# A helical minibinder against a CHY-type domain-containing protein

A glutamate in a loop near the N-terminus marked the binding site on this bacterial CHY-type domain-containing protein, placing a negative charge among hydrophobic side chains.

Target sequence: MILGIETDVCGRCTHYHNENDIAALQCNQCKQYYACFKCHDQMCDHRFVPMNTENSKPVMCGKCKNFLTYEQYQQYKCPFCLASFNPRCALHKNIYFK

Starting binder: GPTPEEQIIMALRREAKGRIRSTYIVINQYNIIVATLREIGSEEARRIIAEIEGIKERLRGIAARAMADVRRYRRLLGQ

Here is the predicted structure of the unmutated complex.
């Protein structure tokens, strides 16, 4: 389940809704997957906590719902269904990953 | 540290954020149901979609009031 504000079946939300805005991100505190950090921060009493880049699957592909490692996500293409992710999400790397 | 009044306001803000979260869980589930009904495309499916859209609009009203509450509580806390 992808949490967010006006989230469609692929995880696009009101804040980021381009065709390739389909990567959902896991908050390390609440362990749930969110469409974006802005959605998380509107719904939670804590700020988004970044996931470790090792030994974790911090991203869910919104199209096929498979969970991705950080290394897999960095290709900006789902290795399971080949859907593209928005590479501009790299601007928020420090919010999502540590 | 926060005063007793500030602690109560912080708890109310936390509760208001919970209302936003709970309401959008339901709205988002309805979005999935609507997508399926659109693929069916029957006259009955279209009528059910219209009813669901009405429910979603009422839920958006609840979420909007909760968002306004969060803004008000932030102002009361000087944020």
């Amino acid at each position: 389940m992808i949490l967010g504000i006006e989230t469609d079946v692929c995880g696009r939300c009101t804040h980021y809704h381009n065709e390739n805005d389909i990567a959902a991100l896991q908050c390390n505190q609440c362990k749930q997957y969110y469409a974006c950090f802005k959605c998380h921060d509107q719904m939670c009493d804590h700020r988004f906590v970044p996931m470790n880049t090792e030994n974790s699957k911090p991203v869910m592909c919104g199209k096929c719902k498979n969970f991705l490692t950080y290394e897999q996500y960095q290709q900006y293409k789902c290795p399971f269904c080949l859907a593209s992710f928005n590479p501009r999400c790299a601007l928020h790397k420090n919010i999502y990953f540590k | 540290g926060p005063t007793p009044e500030e602690q109560i306001i912080m708890a109310l803000r936390r509760e208001a954020k919970g209302r936003i979260r709970s309401t959008y869980i339901v709205i988002n589930q309805y979005n999935i149901i609507v997508a399926t009904l659109r693929e069916i495309g029957s006259e009955e499916a279209r009528r059910i979609i219209a009813e669901i859209e009405g429910i979603k609009e009422r839920l958006r009203g609840i979420a909007a009031r909760a968002m306004a509450d969060v803004r008000r509580y932030r102002r009361l806390l000087g944020q």

That glutamate, target E6, formed a salt bridge with R60 on the binder's second helix. The first helix supplied the other contacts, reaching from target loop L3–V9 to target segment D41–D45. Residues below belong to the binder unless assigned to the target, and the parent sequence means the best design at that point. All structures and effects were computed, and none was confirmed by experiment.

Design 1. I20L, R21L and Y24E altered the first helix. I20 had grazed the target, R21 had hydrogen-bonded to target Y34 and rested on target M43, and Y24 had covered target I5 and E6. The variant was predicted to be a far weaker binder than the parent sequence, and had no reliable placement. Replacing a ring with a carboxylate beside target E6 may have exchanged packing for repulsion.

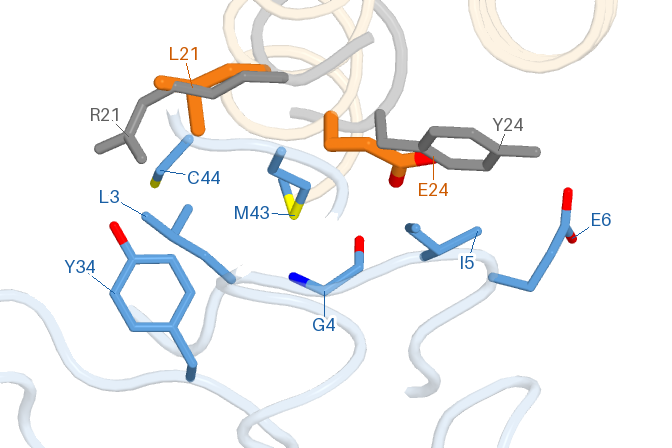
Y24E and R21L near target L3, I5, E6, Y34 and M43, with old side chains gray, new ones orange and target residues blue. The close-ups each come from a single predicted structure, whose polar contacts are dashed; some don't hold up in repeat predictions, and the text doesn't count them.

Design 2. K17W replaced a lysine hydrogen-bonded to the backbone of target D41 and C44, while Q29W and A35M changed peripheral residues. With these introduced, the computed verdict for binding was impairment. W17 lay against target M43–D45, W29 reached target M1 and M35 met target V9, but R14, R21 and Y24 each lost packing. The added bulk apparently could not repay the lost interactions.

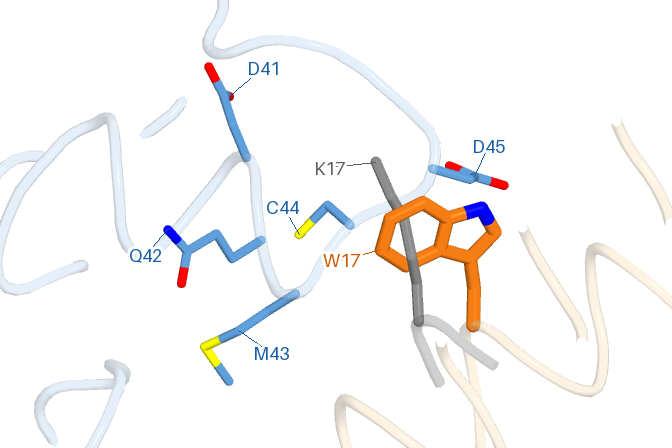
K17W beside target D41–D45.

Design 3. I32Q changed the residue resting on target V9, while A64K and R74D changed second-helix positions without steady contacts. The predicted effect on binding was essentially null. Q32 left target V9 and N28 lost its hold on target G4 and T7, while Y24 gained a possibly compensating hydrogen bond to target E6.

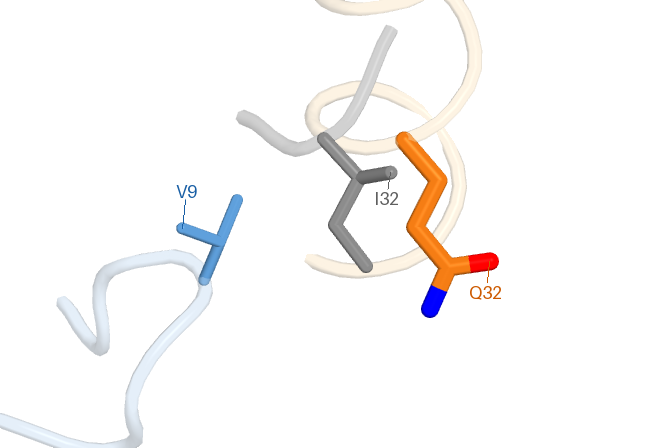
I32Q beside target V9.

Design 4. Y24F removed the hydroxyl from the ring on target I5 and E6, and N31R replaced an asparagine bonded to the backbone of target T7. Assessed computationally, the binder outperformed the parent sequence and succeeded it. Both positions kept those contacts, and R31 added packing and a salt bridge to target E6. That charge pairing was a plausible cause, though neither substitution was tested alone.

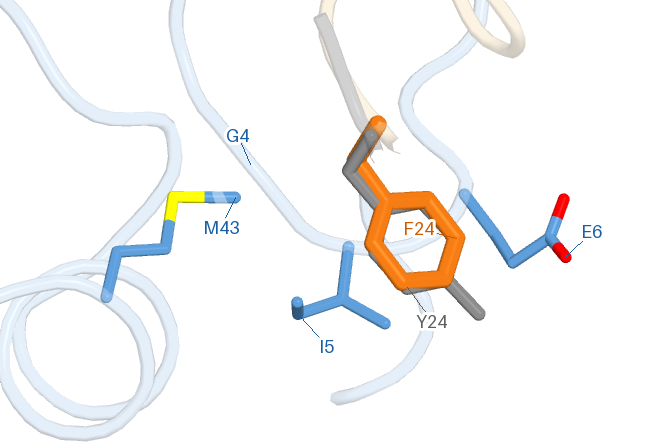
Y24F among target G4, I5, E6 and M43.

Design 5. F24Y restored the hydroxyl near target I5 and E6, and R31Q neutralized the arginine paired with target E6. This variant was modelled as a weaker binder. Both new residues hydrogen-bonded to target E6, suggesting that neutral donors were a poor exchange for the salt bridge.

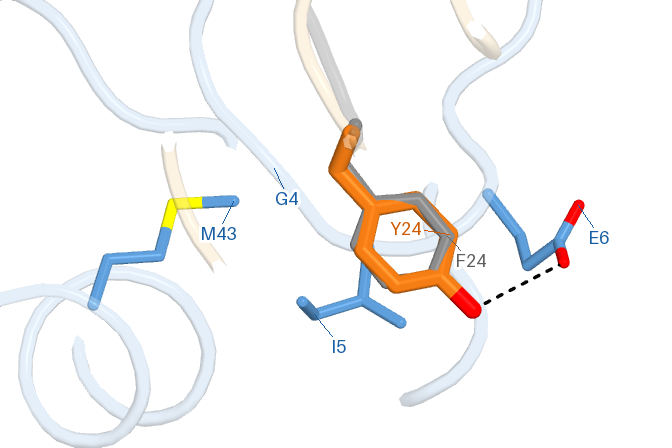
F24Y among target G4, I5, E6 and M43.

Design 6. R21M changed the residue lying on target M43, alongside T23I and V34T at positions without steady contacts. The predicted verdict was impaired binding. M21 still met target M43, but R31 lost its packing and salt bridge with target E6. That distant loss may have mattered, although its cause was unclear.

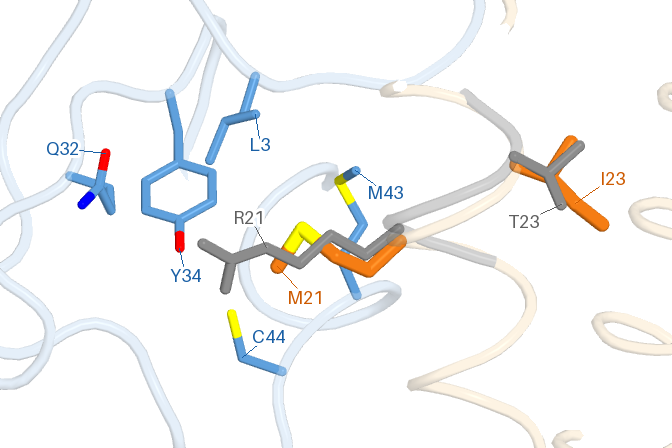
R21M and T23I with target L3, Y34 and M43.

Design 7. T23I, off the interface, accompanied F24Y on target I5 and E6, and R31N, which removed the arginine holding target E6 and T7. The computed effect on binding was strongly unfavorable. Y24 gained contact with target M43 and a hydrogen bond to target E6, but N31 only skimmed the loop and I32 left target V9. This end of the helix had probably loosened.

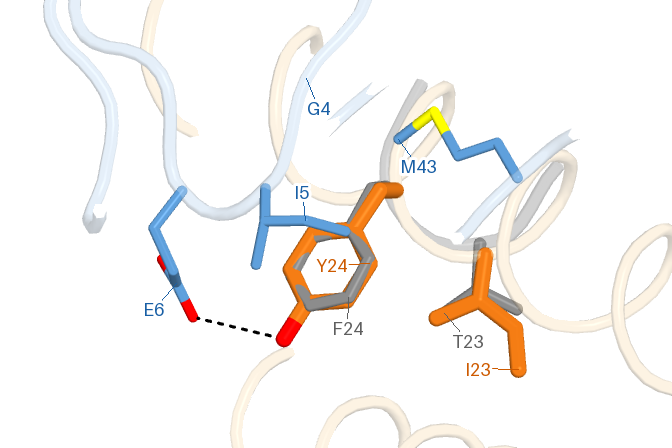
F24Y and T23I with target G4, I5, E6 and M43.

Design 8. R21M, on target M43, was combined with E15R and Y73L, where neither old residue had steady contacts. In the prediction, this binder surpassed the parent sequence and was carried forward. M21 stayed on target M43, and K17 shifted its packing from target Q42 to D45. Methionine plausibly suited its nonpolar neighbor, but design 6 showed that the accompanying substitutions mattered.

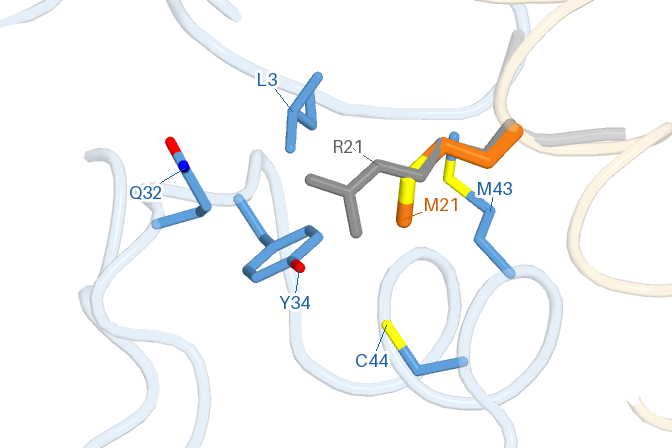
R21M with target L3, Y34 and M43.

Design 9. Q7L and G54P changed noncontacting residues, while M67E replaced a second-helix methionine that brushed target I5 and Q42. The variant was a stronger predicted binder and became the parent sequence. E67 scarcely reached target Q42, K17 regained packing there, and R60 lost packing on target E6. These small shifts did not explain the gain.

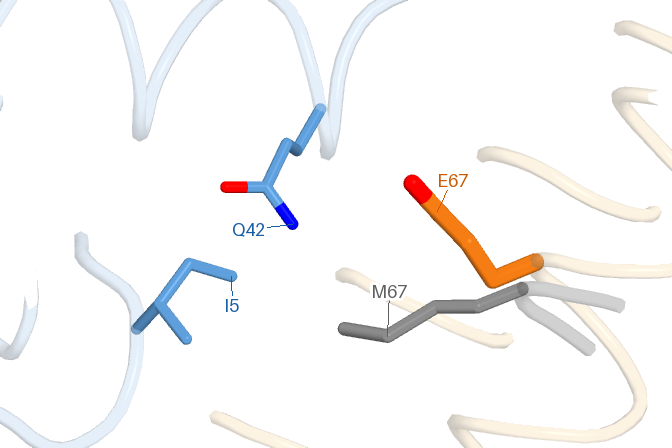
M67E near target I5 and Q42.

Design 10. F24Y and R31N changed the ring on target I5 and E6 and the arginine bridging to target E6, with G61Q away from the interface. Once they were introduced, modelled binding was impaired. Y24 packed as before, while N31 offered target E6 only a hydrogen bond. Losing the charge pair and the backbone bond to target T7 was the likely cost.

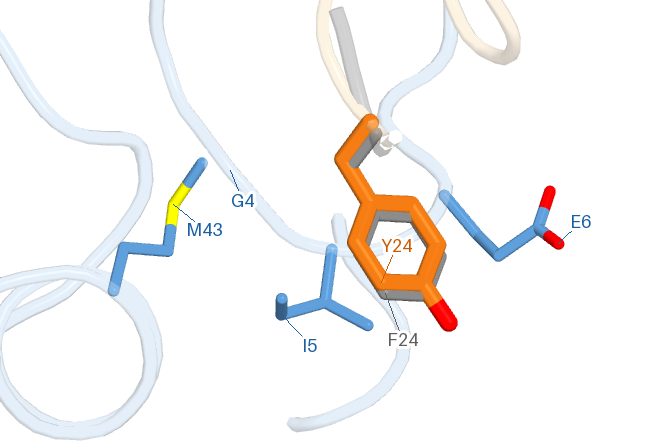
F24Y beside target G4, I5, E6 and M43.

Design 11. R31H and R60H replaced both salt-bridge partners of target E6, and I32V shortened the residue on target V9. The expected effect on binding was highly unfavorable, and no dependable complex emerged. Histidine, shorter and mostly neutral, probably could not stand in for the arginines.

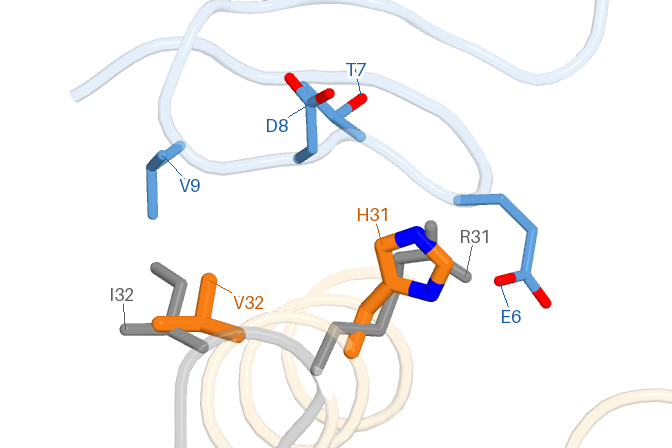
R31H and I32V along target E6–V9.

Design 12. K17W and N28H replaced residues bonded to the target backbone, the former at D41, Q42 and C44, the latter at G4, E6 and T7. E67N changed a residue grazing target Q42. On assessment, predicted binding fell far below that of the parent sequence, leaving the placement uncertain. Rigid rings may have fitted these backbone sites poorly.

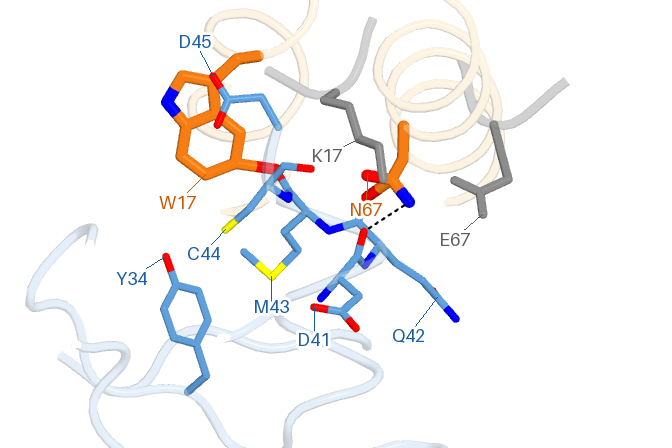
K17W and E67N with target Y34 and D41–D45.

Design 13. M21R, F24Y and R31N restored starting residues where M21 had touched target L3 and M43, F24 target I5 and E6, and R31 target E6 and T7. The variant was computed to be a weaker binder. R21 bonded to target Y34 but left target L3, Y24 also reached target M43, and N31 hydrogen-bonded to target E6. These gains apparently did not offset the lost packing and salt bridge.

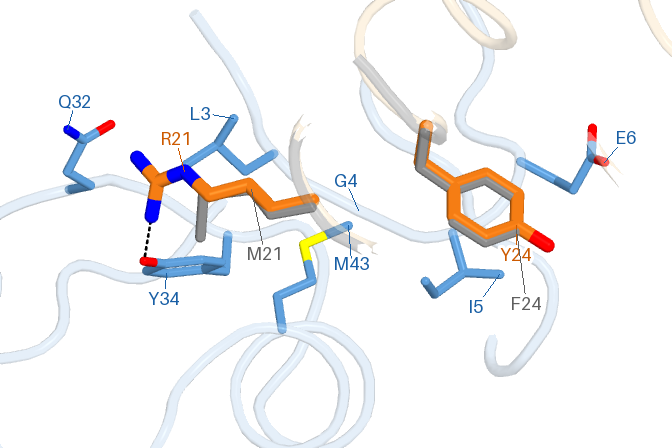
M21R and F24Y with target L3, I5, E6, Y34 and M43.

Design 14. R60P removed the second helix's partner for target E6, and E67H changed a marginal contact with target Q42. The modelled verdict for binding was severe impairment, with no trustworthy arrangement of the chains. Proline could not form the salt bridge and may have distorted the helix, although one had been tolerated at position 54.

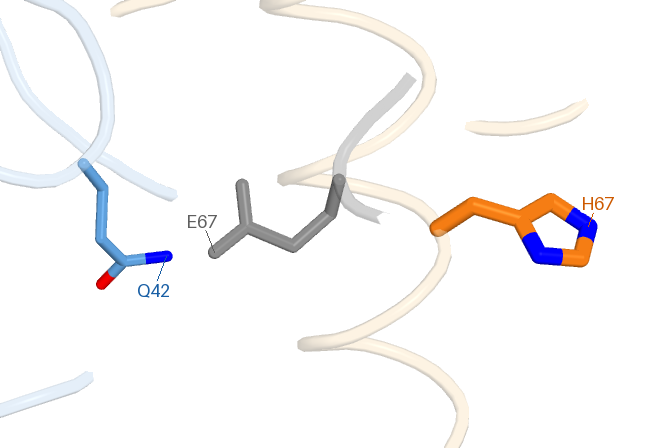
E67H near target Q42, with the variant laid onto the earlier design's pose.

Design 15. R14K changed a residue resting on target D45, and I27L one that brushed target E6. The predicted effect on binding was unfavorable. K14 kept its contact and L27 settled against target E6, but target D45 lost a salt bridge with R13 and packing with K17. Even conservative substitutions seemed able to unsettle their neighbors.

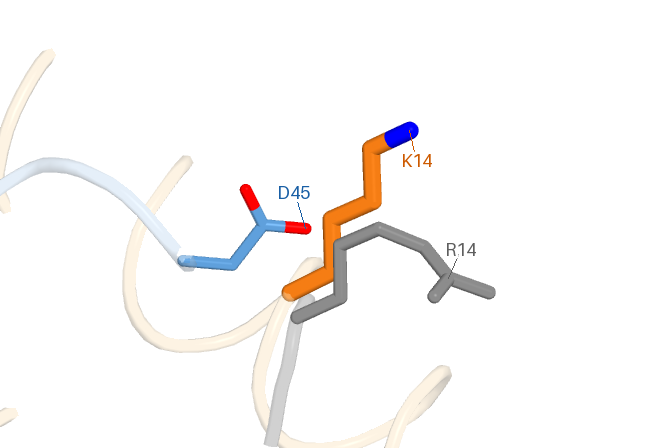
R14K beside target D45.

Design 16. F24Y altered the ring on target I5 and E6, while I27M and E67R changed residues grazing target E6 and Q42, respectively. As modelled, the binder greatly underperformed the parent sequence and could not be placed reliably. No contacts were available to explain the loss, which occurred despite retaining R31.

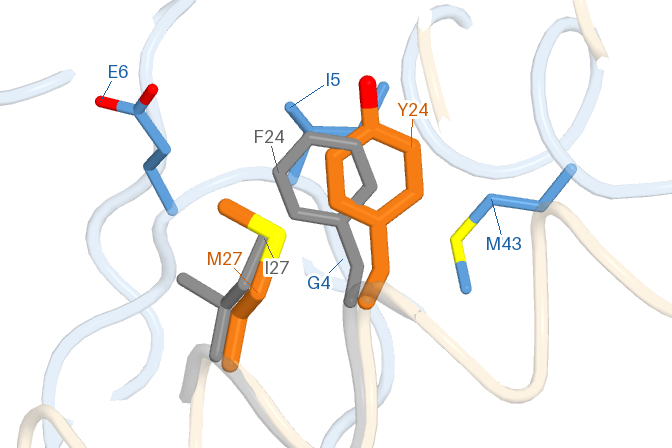
F24Y and I27M with target G4, I5, E6 and M43.

Design 17. R13V removed a salt-bridge partner of target D45, M21I changed the residue on target L3 and M43, and I25L another on target L3. The variant was predicted to be a much weaker binder, with no credible bound geometry. The lost charge and the reshaped hydrophobic surface may both have contributed.

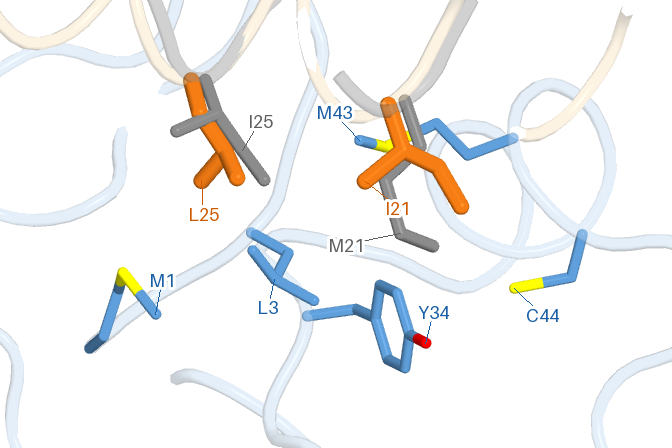
M21I and I25L with target M1, L3, Y34 and M43.

Design 9 was the best overall, with a confidently modelled interface and far better predicted binding than the start. It carried Q7L, E15R, R21M, Y24F, N31R, G54P, M67E and Y73L.

Final sequence: GPTPEELIIMALRRRAKGRIMSTFIVINQYRIIVATLREIGSEEARRIIAEIEPIKERLRGIAARAEADVRRLRRLLGQ

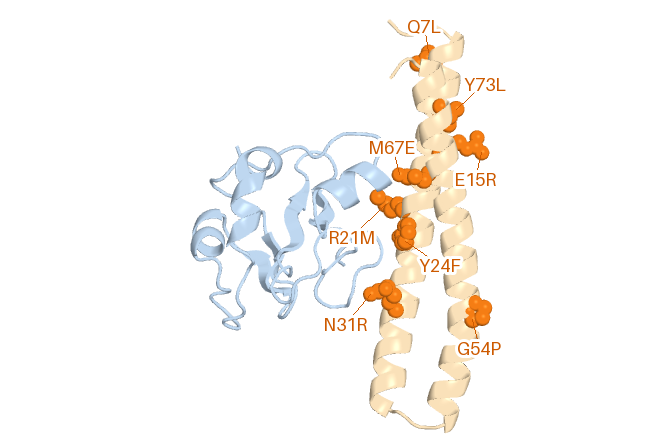
The final complex, with the target pale blue, the binder pale orange and side chains differing from the start as orange spheres.

The predictions favored a hydrophobic center flanked by positive charge. I20, M21, F24 and I25 covered target L3, I5 and M43. At one end, R31 and R60 paired with target E6. At the other, R13 and R14 met target D45, while K17 bonded to the nearby target backbone. N28 hydrogen-bonded to the target's N-terminal loop and I32 covered target V9, although one early design lost those contacts without penalty.

Because substitutions always came in groups, individual preferences remained inferences. With that limit, the predictions favored long cationic side chains at 13, 17, 31 and 60, methionine at 21 and phenylalanine at 24. They argued against tryptophan at 17, a hydroxyl or an acid at 24, and shorter, neutral replacements for the arginines facing target E6.